The target, a bacterial DUF4145 domain-containing protein: MEYVISKIDAAVDQLDWSIRLFLDHQAYVPAITLAGAAEGIIGEPLSDQSAFALLKKKLSSQFGLLENVVNQSHLNKARNWLKHWKGLSDKETVSLELETEAIQYIVRAVASLVAHDRSLPSEAPRFFEWLSSNRTDLYQITCFKPSAEPI

The starting design, a 92-residue minibinder: MSILDLIELLARIFATRLKSKINKDIFKGKPFTEEDKEFLKLIAEVMTGAFYDMFSPNRSPEEKEELKKRLEEVWEEWYERIVEEQEEAQKQ

Predicted starting complex, target first:
Amino acid sequence: MEYVISKIDAAVDQLDWSIRLFLDHQAYVPAITLAGAAEGIIGEPLSDQSAFALLKKKLSSQFGLLENVVNQSHLNKARNWLKHWKGLSDKETVSLELETEAIQYIVRAVASLVAHDRSLPSEAPRFFEWLSSNRTDLYQITCFKPSAEPI
Amino acid sequence: MSILDLIELLARIFATRLKSKINKDIFKGKPFTEEDKEFLKLIAEVMTGAFYDMFSPNRSPEEKEELKKRLEEVWEEWYERIVEEQEEAQKQ
């Protein structure tokens, strides 16, 4: 029996499950996989033109100097390794902060949905509420003050 | 959380990572020259425009104006913090 599902509905569903895996199971590897798949569906024709890639492209087109600033991010490292990982016994090893990488993939996929003015995953409010309470380090633009505790 | 709150949060996440990337991988802790600071100001202006262009379609005129203001604040704060962090790092 065939089933018909829109690409956007499939992406939103995968992103909902990515968020559930992240929040309820701390299953960061599968959360990365599902969020990356969702981003690929939403922005697959623009795979190097996701939300961050579009910003990189705009900067690069204006000055040519910014390619290295955004091109070497860790954003695609985890996804590329997982896409090409042959199995658990594979000798290829990546040093990752898995929670942070999962957050980044989820954020990228949501950003692509917002940029395309599409429906958001039903779990998105819960994810961003969690993020704003638990990972302020990821969006806090702070001044480094090593001697803030003076005499 | 409003859609503008969400867009601002997305911008702040990107800005935080960009600041870290610039400090760590591009300038590698070296002091910013005045030319570097002018370049960073330009980056802030370009990023404000890029985020605005990305997220402003389909918003009301009132939402567009507020979005522009919020994005300008994010990227002005980004510039101030990246320069302040470098200046504090240079004090011995």
């Amino acid at each position: 029996m065939e089933y018909v599902i829109s690409k956007i509905d499939a992406a939103v569903d995968q992103l909902d499950w990515s968020i559930r895996l992240f929040l309820d199971h701390q299953a960061y590897v599968p959360a990365i996989t599902l969020a990356g798949a969702a981003e690929g569906i939403i922005g697959e024709p623009l795979s190097d033109q996701s939300a961050f890639a579009l910003l990189k492209k705009k900067l690069s087109s204006q000055f040519g100097l910014l390619e290295n600033v955004v091109n070497q991010s860790h954003l695609n490292k985890a996804r590329n390794w997982l896409k090409h990982w042959k199995g658990l016994s594979d000798k290829e090893t990546v040093s990752l902060e898995l929670e942070t990488e999962a957050i980044q993939y989820i954020v990228r996929a949501v950003a692509s949905l917002v940029a395309h003015d599409r429906s958001l995953p039903s779990e998105a409010p819960r994810f961003f509420e969690w993020l704003s309470s638990n990972r302020t380090d990821l969006y806090q633009i702070t001044c480094f003050k090593p001697s803030a505790e003076p005499i | 959380m409003s859609i503008l709150d969400l867009i601002e949060l997305l911008a702040r996440i990107f800005a935080t990572r960009l600041k870290s990337k610039i400090n760590k991988d591009i300038f590698k802790g070296k002091p910013f020259t005045e030319e570097d600071k002018e370049f960073l100001k330009l980056i802030a202006e370009v990023m404000t425009g890029a985020f605005y262009d990305m997220f402003s379609p389909n918003r009301s005129p009132e939402e567009k104006e507020e979005l522009k203001k919020r994005l300008e604040e994010v990227w002005e704060e980004w510039y101030e913090r990246i320069v302040e962090e470098q200046e504090e790092a240079q004090k011995q």

The site was mostly helical and hydrophobic. The binder's first helix lay against target V107, A111, V114 and F128, its second covered target L55 and L59, and its third met the target loop from I141 to C143. All structures and outcomes here came from computer prediction, and none was measured in an assay.

The first design, R81K in helix 3, had lower predicted affinity than the start. The arginine had rested against target I141, T142 and C143, whereas the lysine found no lasting partner. The binder also shifted, separating its L10 from target A111 and F128. Keeping the positive charge was evidently not enough to preserve the fit.

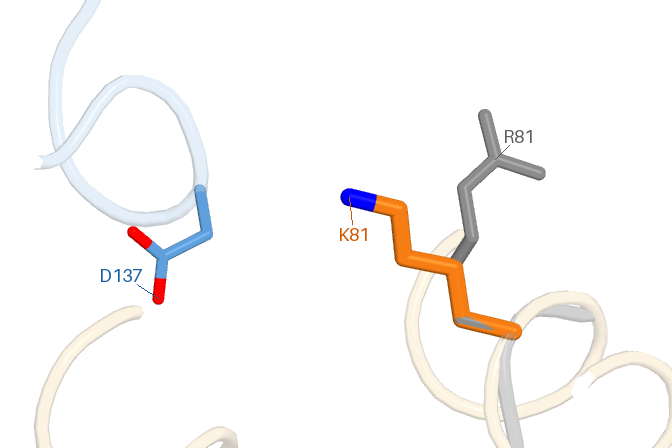
R81K near target D137, with the old binder laid onto the new pose, the old side chain in gray, the new in orange and the target in blue. In every panel, a dashed line is a polar contact in that particular model; the text counts only contacts that most of the models share.

In the N58D design, modelled binding was weaker than in the running best, still the start. Binder N58, in the loop after helix 2, had hydrogen-bonded to target D117. The aspartate lost that contact, and the binder moved. A likely reason is that the swap put a negative charge beside another, where a neutral amide had been able to donate a hydrogen bond.

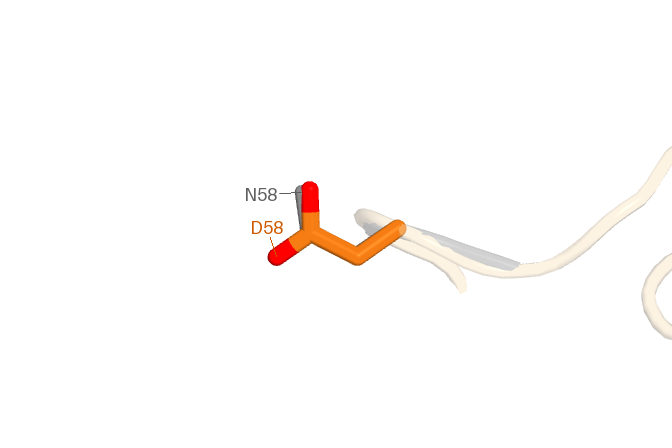
N58D, with the old binder laid onto the new pose and no target residue close enough to draw.

With E77D, predicted binding got worse. The glutamate in helix 3 had leaned on target I141, and aspartate, one methylene shorter, apparently could not reach as well. The binder settled differently, with its I7 leaving target V114 and its L10 leaving target A111 and F128.

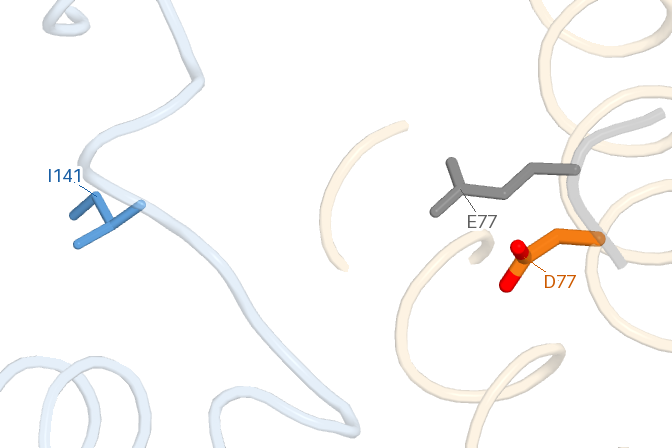
E77D beside target I141.

The K19T design was similar to the running best in predicted affinity and was not kept. In helix 1, the lysine had touched target I141, while the threonine made no consistent contact. Elsewhere, binder F14 picked up target W85. The lysine's contact may have been dispensable, or the new one may have offset its loss.

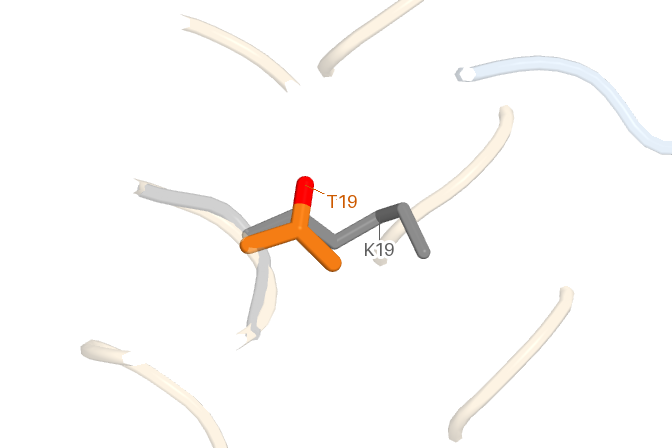
K19T, with the old binder overlaid on the new pose and no target residue within drawing range.

In the G49Y design, the computed hold on the target was weaker. Neither glycine nor tyrosine at this helix 2 position engaged the target steadily, so direct contacts do not explain the result. The bulky ring may have acted indirectly, since the binder shifted and its I7 and L10 lost their original partners.

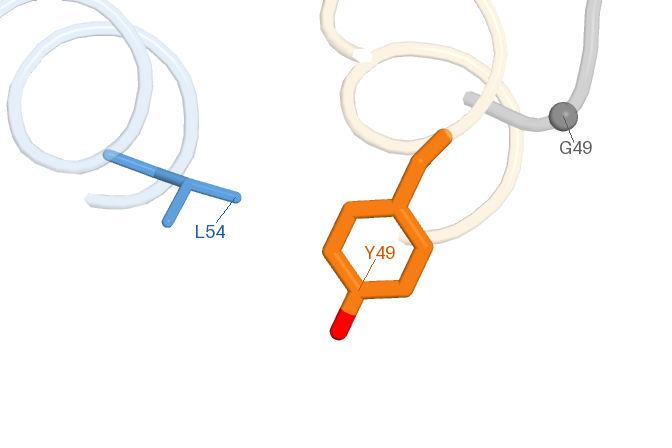
G49Y near target L54.

When it came to L10I, predicted binding improved. The leucine in helix 1 had sat against target A111 and F128; the isoleucine kept A111 and traded F128 for V107. Isoleucine branches closer to the backbone, a shape that may suit this hydrophobic patch better. Binder R17 also gained a salt bridge to target E101, while binder R59 lost its bridge to target D117. This design became the running best.

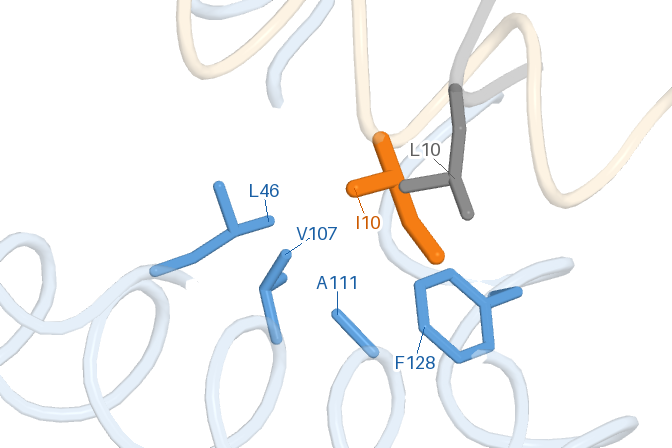
L10I among target L46, V107, A111 and F128.

Pairing E35Q with F51R gave far lower predicted affinity than the running best. In helix 2, E35 had contacted target H74 and F51 had contacted target L46. The new binder could not be placed reliably, so its contacts are unknown. Putting a charged arginine against a leucine is a plausible cause, but its effect cannot be separated from that of E35Q.

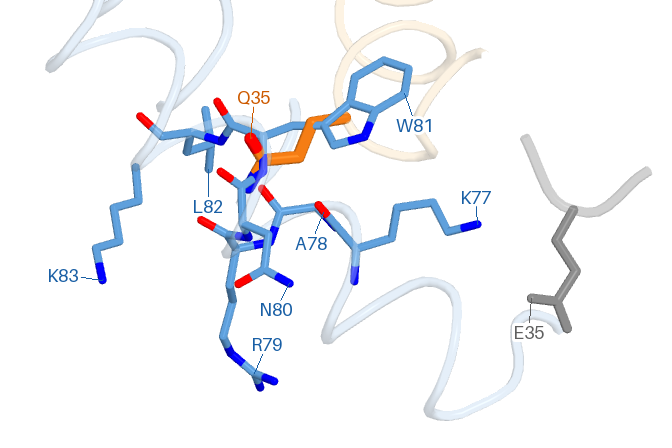
E35Q, with the variant laid onto the earlier design's pose, near target K77 through K83.

In the design combining K21I and R81A, modelled binding was stronger. Binder K21 in helix 1 had lacked a stable partner, but the isoleucine reached the ring of target W81. In helix 3, the alanine kept target I141 while giving up the arginine's contacts with T142 and C143. The binder shifted, bringing its F14 onto target L55. Added hydrophobic contact may have helped, though neither swap can be credited alone. Both joined L10I in the running best.

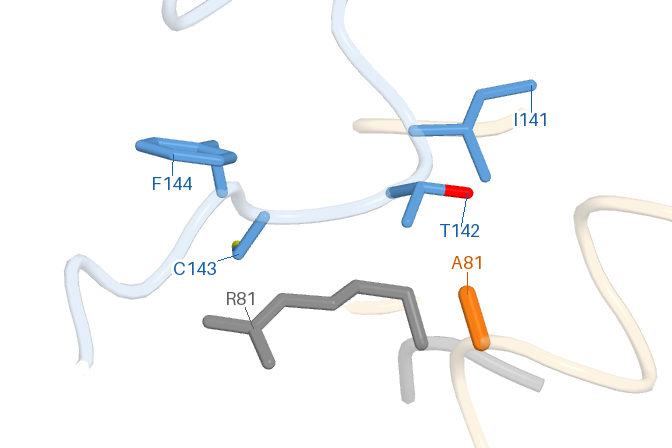
R81A beside target I141, T142, C143 and F144.

With A50V and F51M together, predicted binding stayed about where it was. In helix 2, position 50 switched from target L59 to L54, and position 51 went from resting on target L55 to grazing L46. Both side chains remained hydrophobic, which may be why the pair was tolerated. Neither was carried forward.

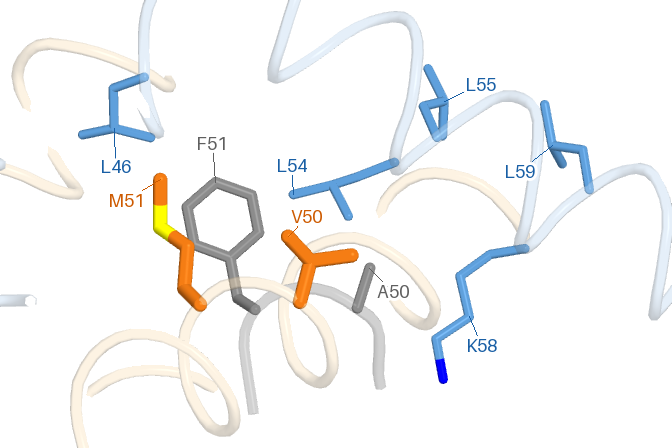
A50V and F51M with target L46, L54, L55, K58 and L59.

The I13Y design had far lower computed affinity than the running best. The isoleucine in helix 1 had nestled against target V107 and L131; the tyrosine kept V107 but met L138 in place of L131. Nearby, binder R17 lost its salt bridge to target E101, and farther off, binder E77 lost a hydrogen bond to the backbone of target T142. The ring was probably too large to fit without disturbing other contacts.

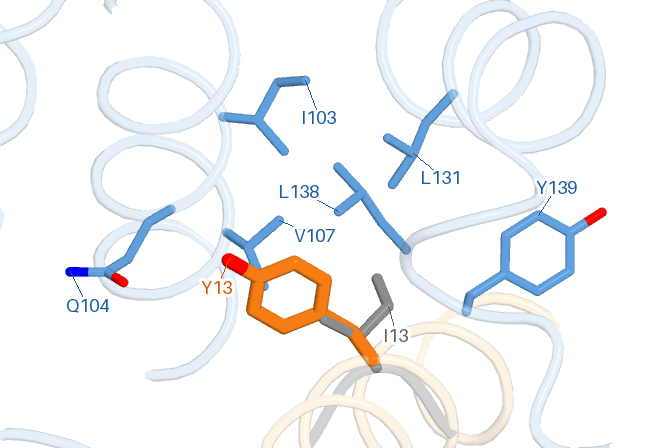
I13Y among target I103, Q104, V107, L131, L138 and Y139.

In the design with M54Q and W78E, binding was predicted to be about as strong as in the running best. The methionine in helix 2 had lain against target A51 and L55, while the glutamine met L46 and A115 in a shifted pose. Position 78 in helix 3 only brushed target I141 before and after. The shift may have accommodated the more polar side chains, and neither swap was kept.

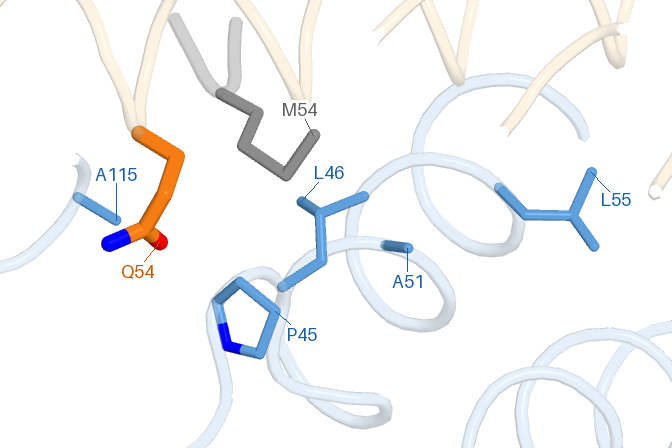
M54Q with target P45, L46, A51, L55 and A115.

As for I43L, modelled binding hardly changed, and the running best stood. The isoleucine in helix 2 had touched target F63, whereas the leucine had no regular partner. Binder M47 meanwhile gained target W85. The contact with F63 seems to have been minor or replaceable.

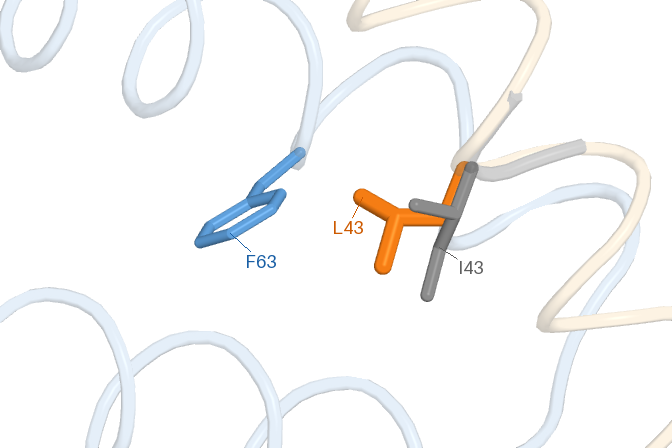
I43L near target F63.

The V46E design showed higher predicted affinity and became the running best. The valine in helix 2 had contacted target Q62, while the glutamate lay against target L54. The binder repositioned, and its R17 gained a hydrogen bond to the backbone of target H74, a residue that binder D25 now touched too. No salt bridge appeared for the glutamate, so the benefit may have come from the overall fit.

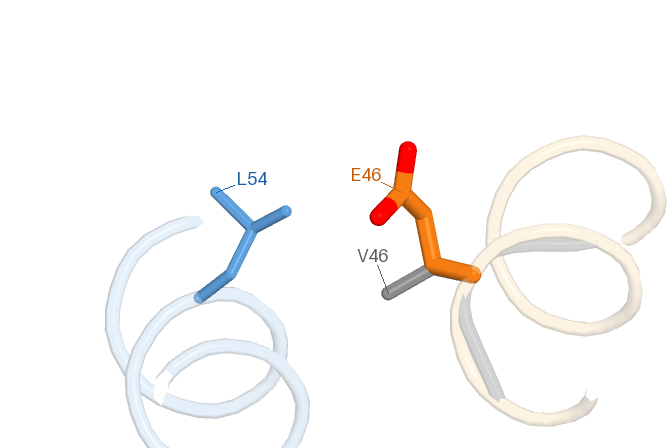
V46E beside target L54, with the old binder laid onto the new pose.

In the L42A design, the expected grip on the target was about as strong as in the running best. The leucine in helix 2 had only skimmed target K58, and the alanine made no lasting contact, so there was probably little to lose. The swap was not retained.

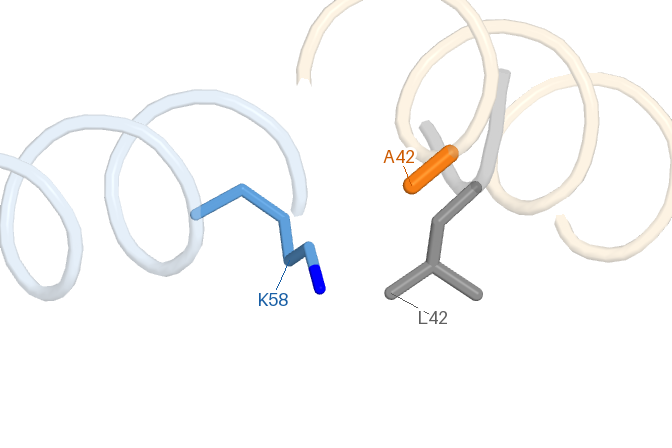
L42A near target K58.

With L9F and I10Y together, predicted binding got worse. In helix 1, position 9 kept target F128 and Y139 and added L131 and S132, while position 10 kept target V107 and A111 and added R108. However, binder I3 lost target V114, and binder I13 lost target L131. The larger rings may have gained their contacts at their neighbors' expense, though either swap could have been responsible.

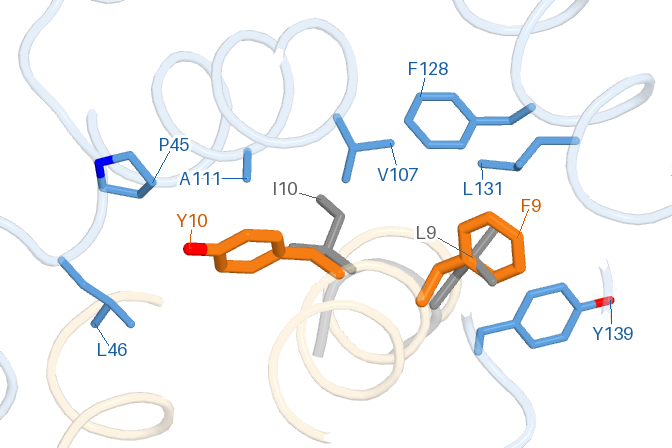
L9F and I10Y among target P45, L46, V107, A111, F128, L131 and Y139.

The best design overall carried L10I, K21I, V46E and R81A, and was predicted to bind far better than the start, with a confidently modelled interface.

Its sequence: MSILDLIELIARIFATRLKSIINKDIFKGKPFTEEDKEFLKLIAEEMTGAFYDMFSPNRSPEEKEELKKRLEEVWEEWYEAIVEEQEEAQKQ

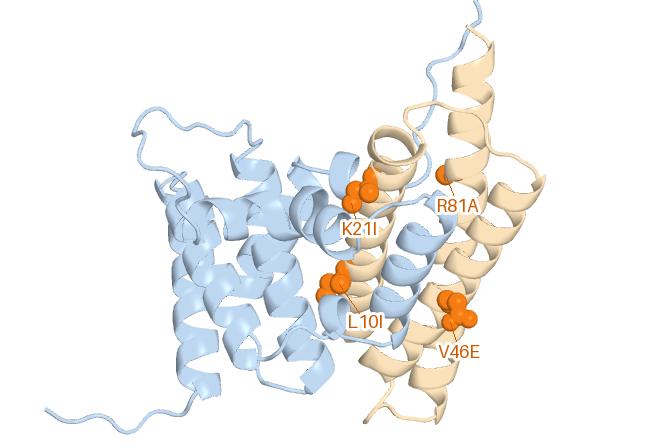
The whole final complex, with the target in pale blue, the binder in pale orange and the side chains that differ from the start as orange spheres.

For this target, the predictions favor a closely fitted hydrophobic face on helix 1: binder I10 against target V107 and A111, binder I13 against target V107, L131 and Y139, and binder L6 and L9 against target F128. Helix 2 extended that face in the best design, with binder I43 and M47 on target L55, binder F51 on target L46, and binder F55 on target A111, V114 and A115.

Around that core, the predictions favor a neutral amide at binder position 58 beside target D117, and glutamates at binder positions 46 and 77, against target L54 and I141 respectively. They also favor binder I21 and A81 as a pair. Binder R17 supplied a salt bridge to target E101, though it was never swapped itself.

The models argue against tyrosine at binder position 13 or 49, aromatic rings at 9 and 10 together, aspartate at 58 or 77, lysine at 81, and the combination of E35Q with F51R. Even small swaps could move the whole binder, so each side chain is best judged by the fit of the entire interface.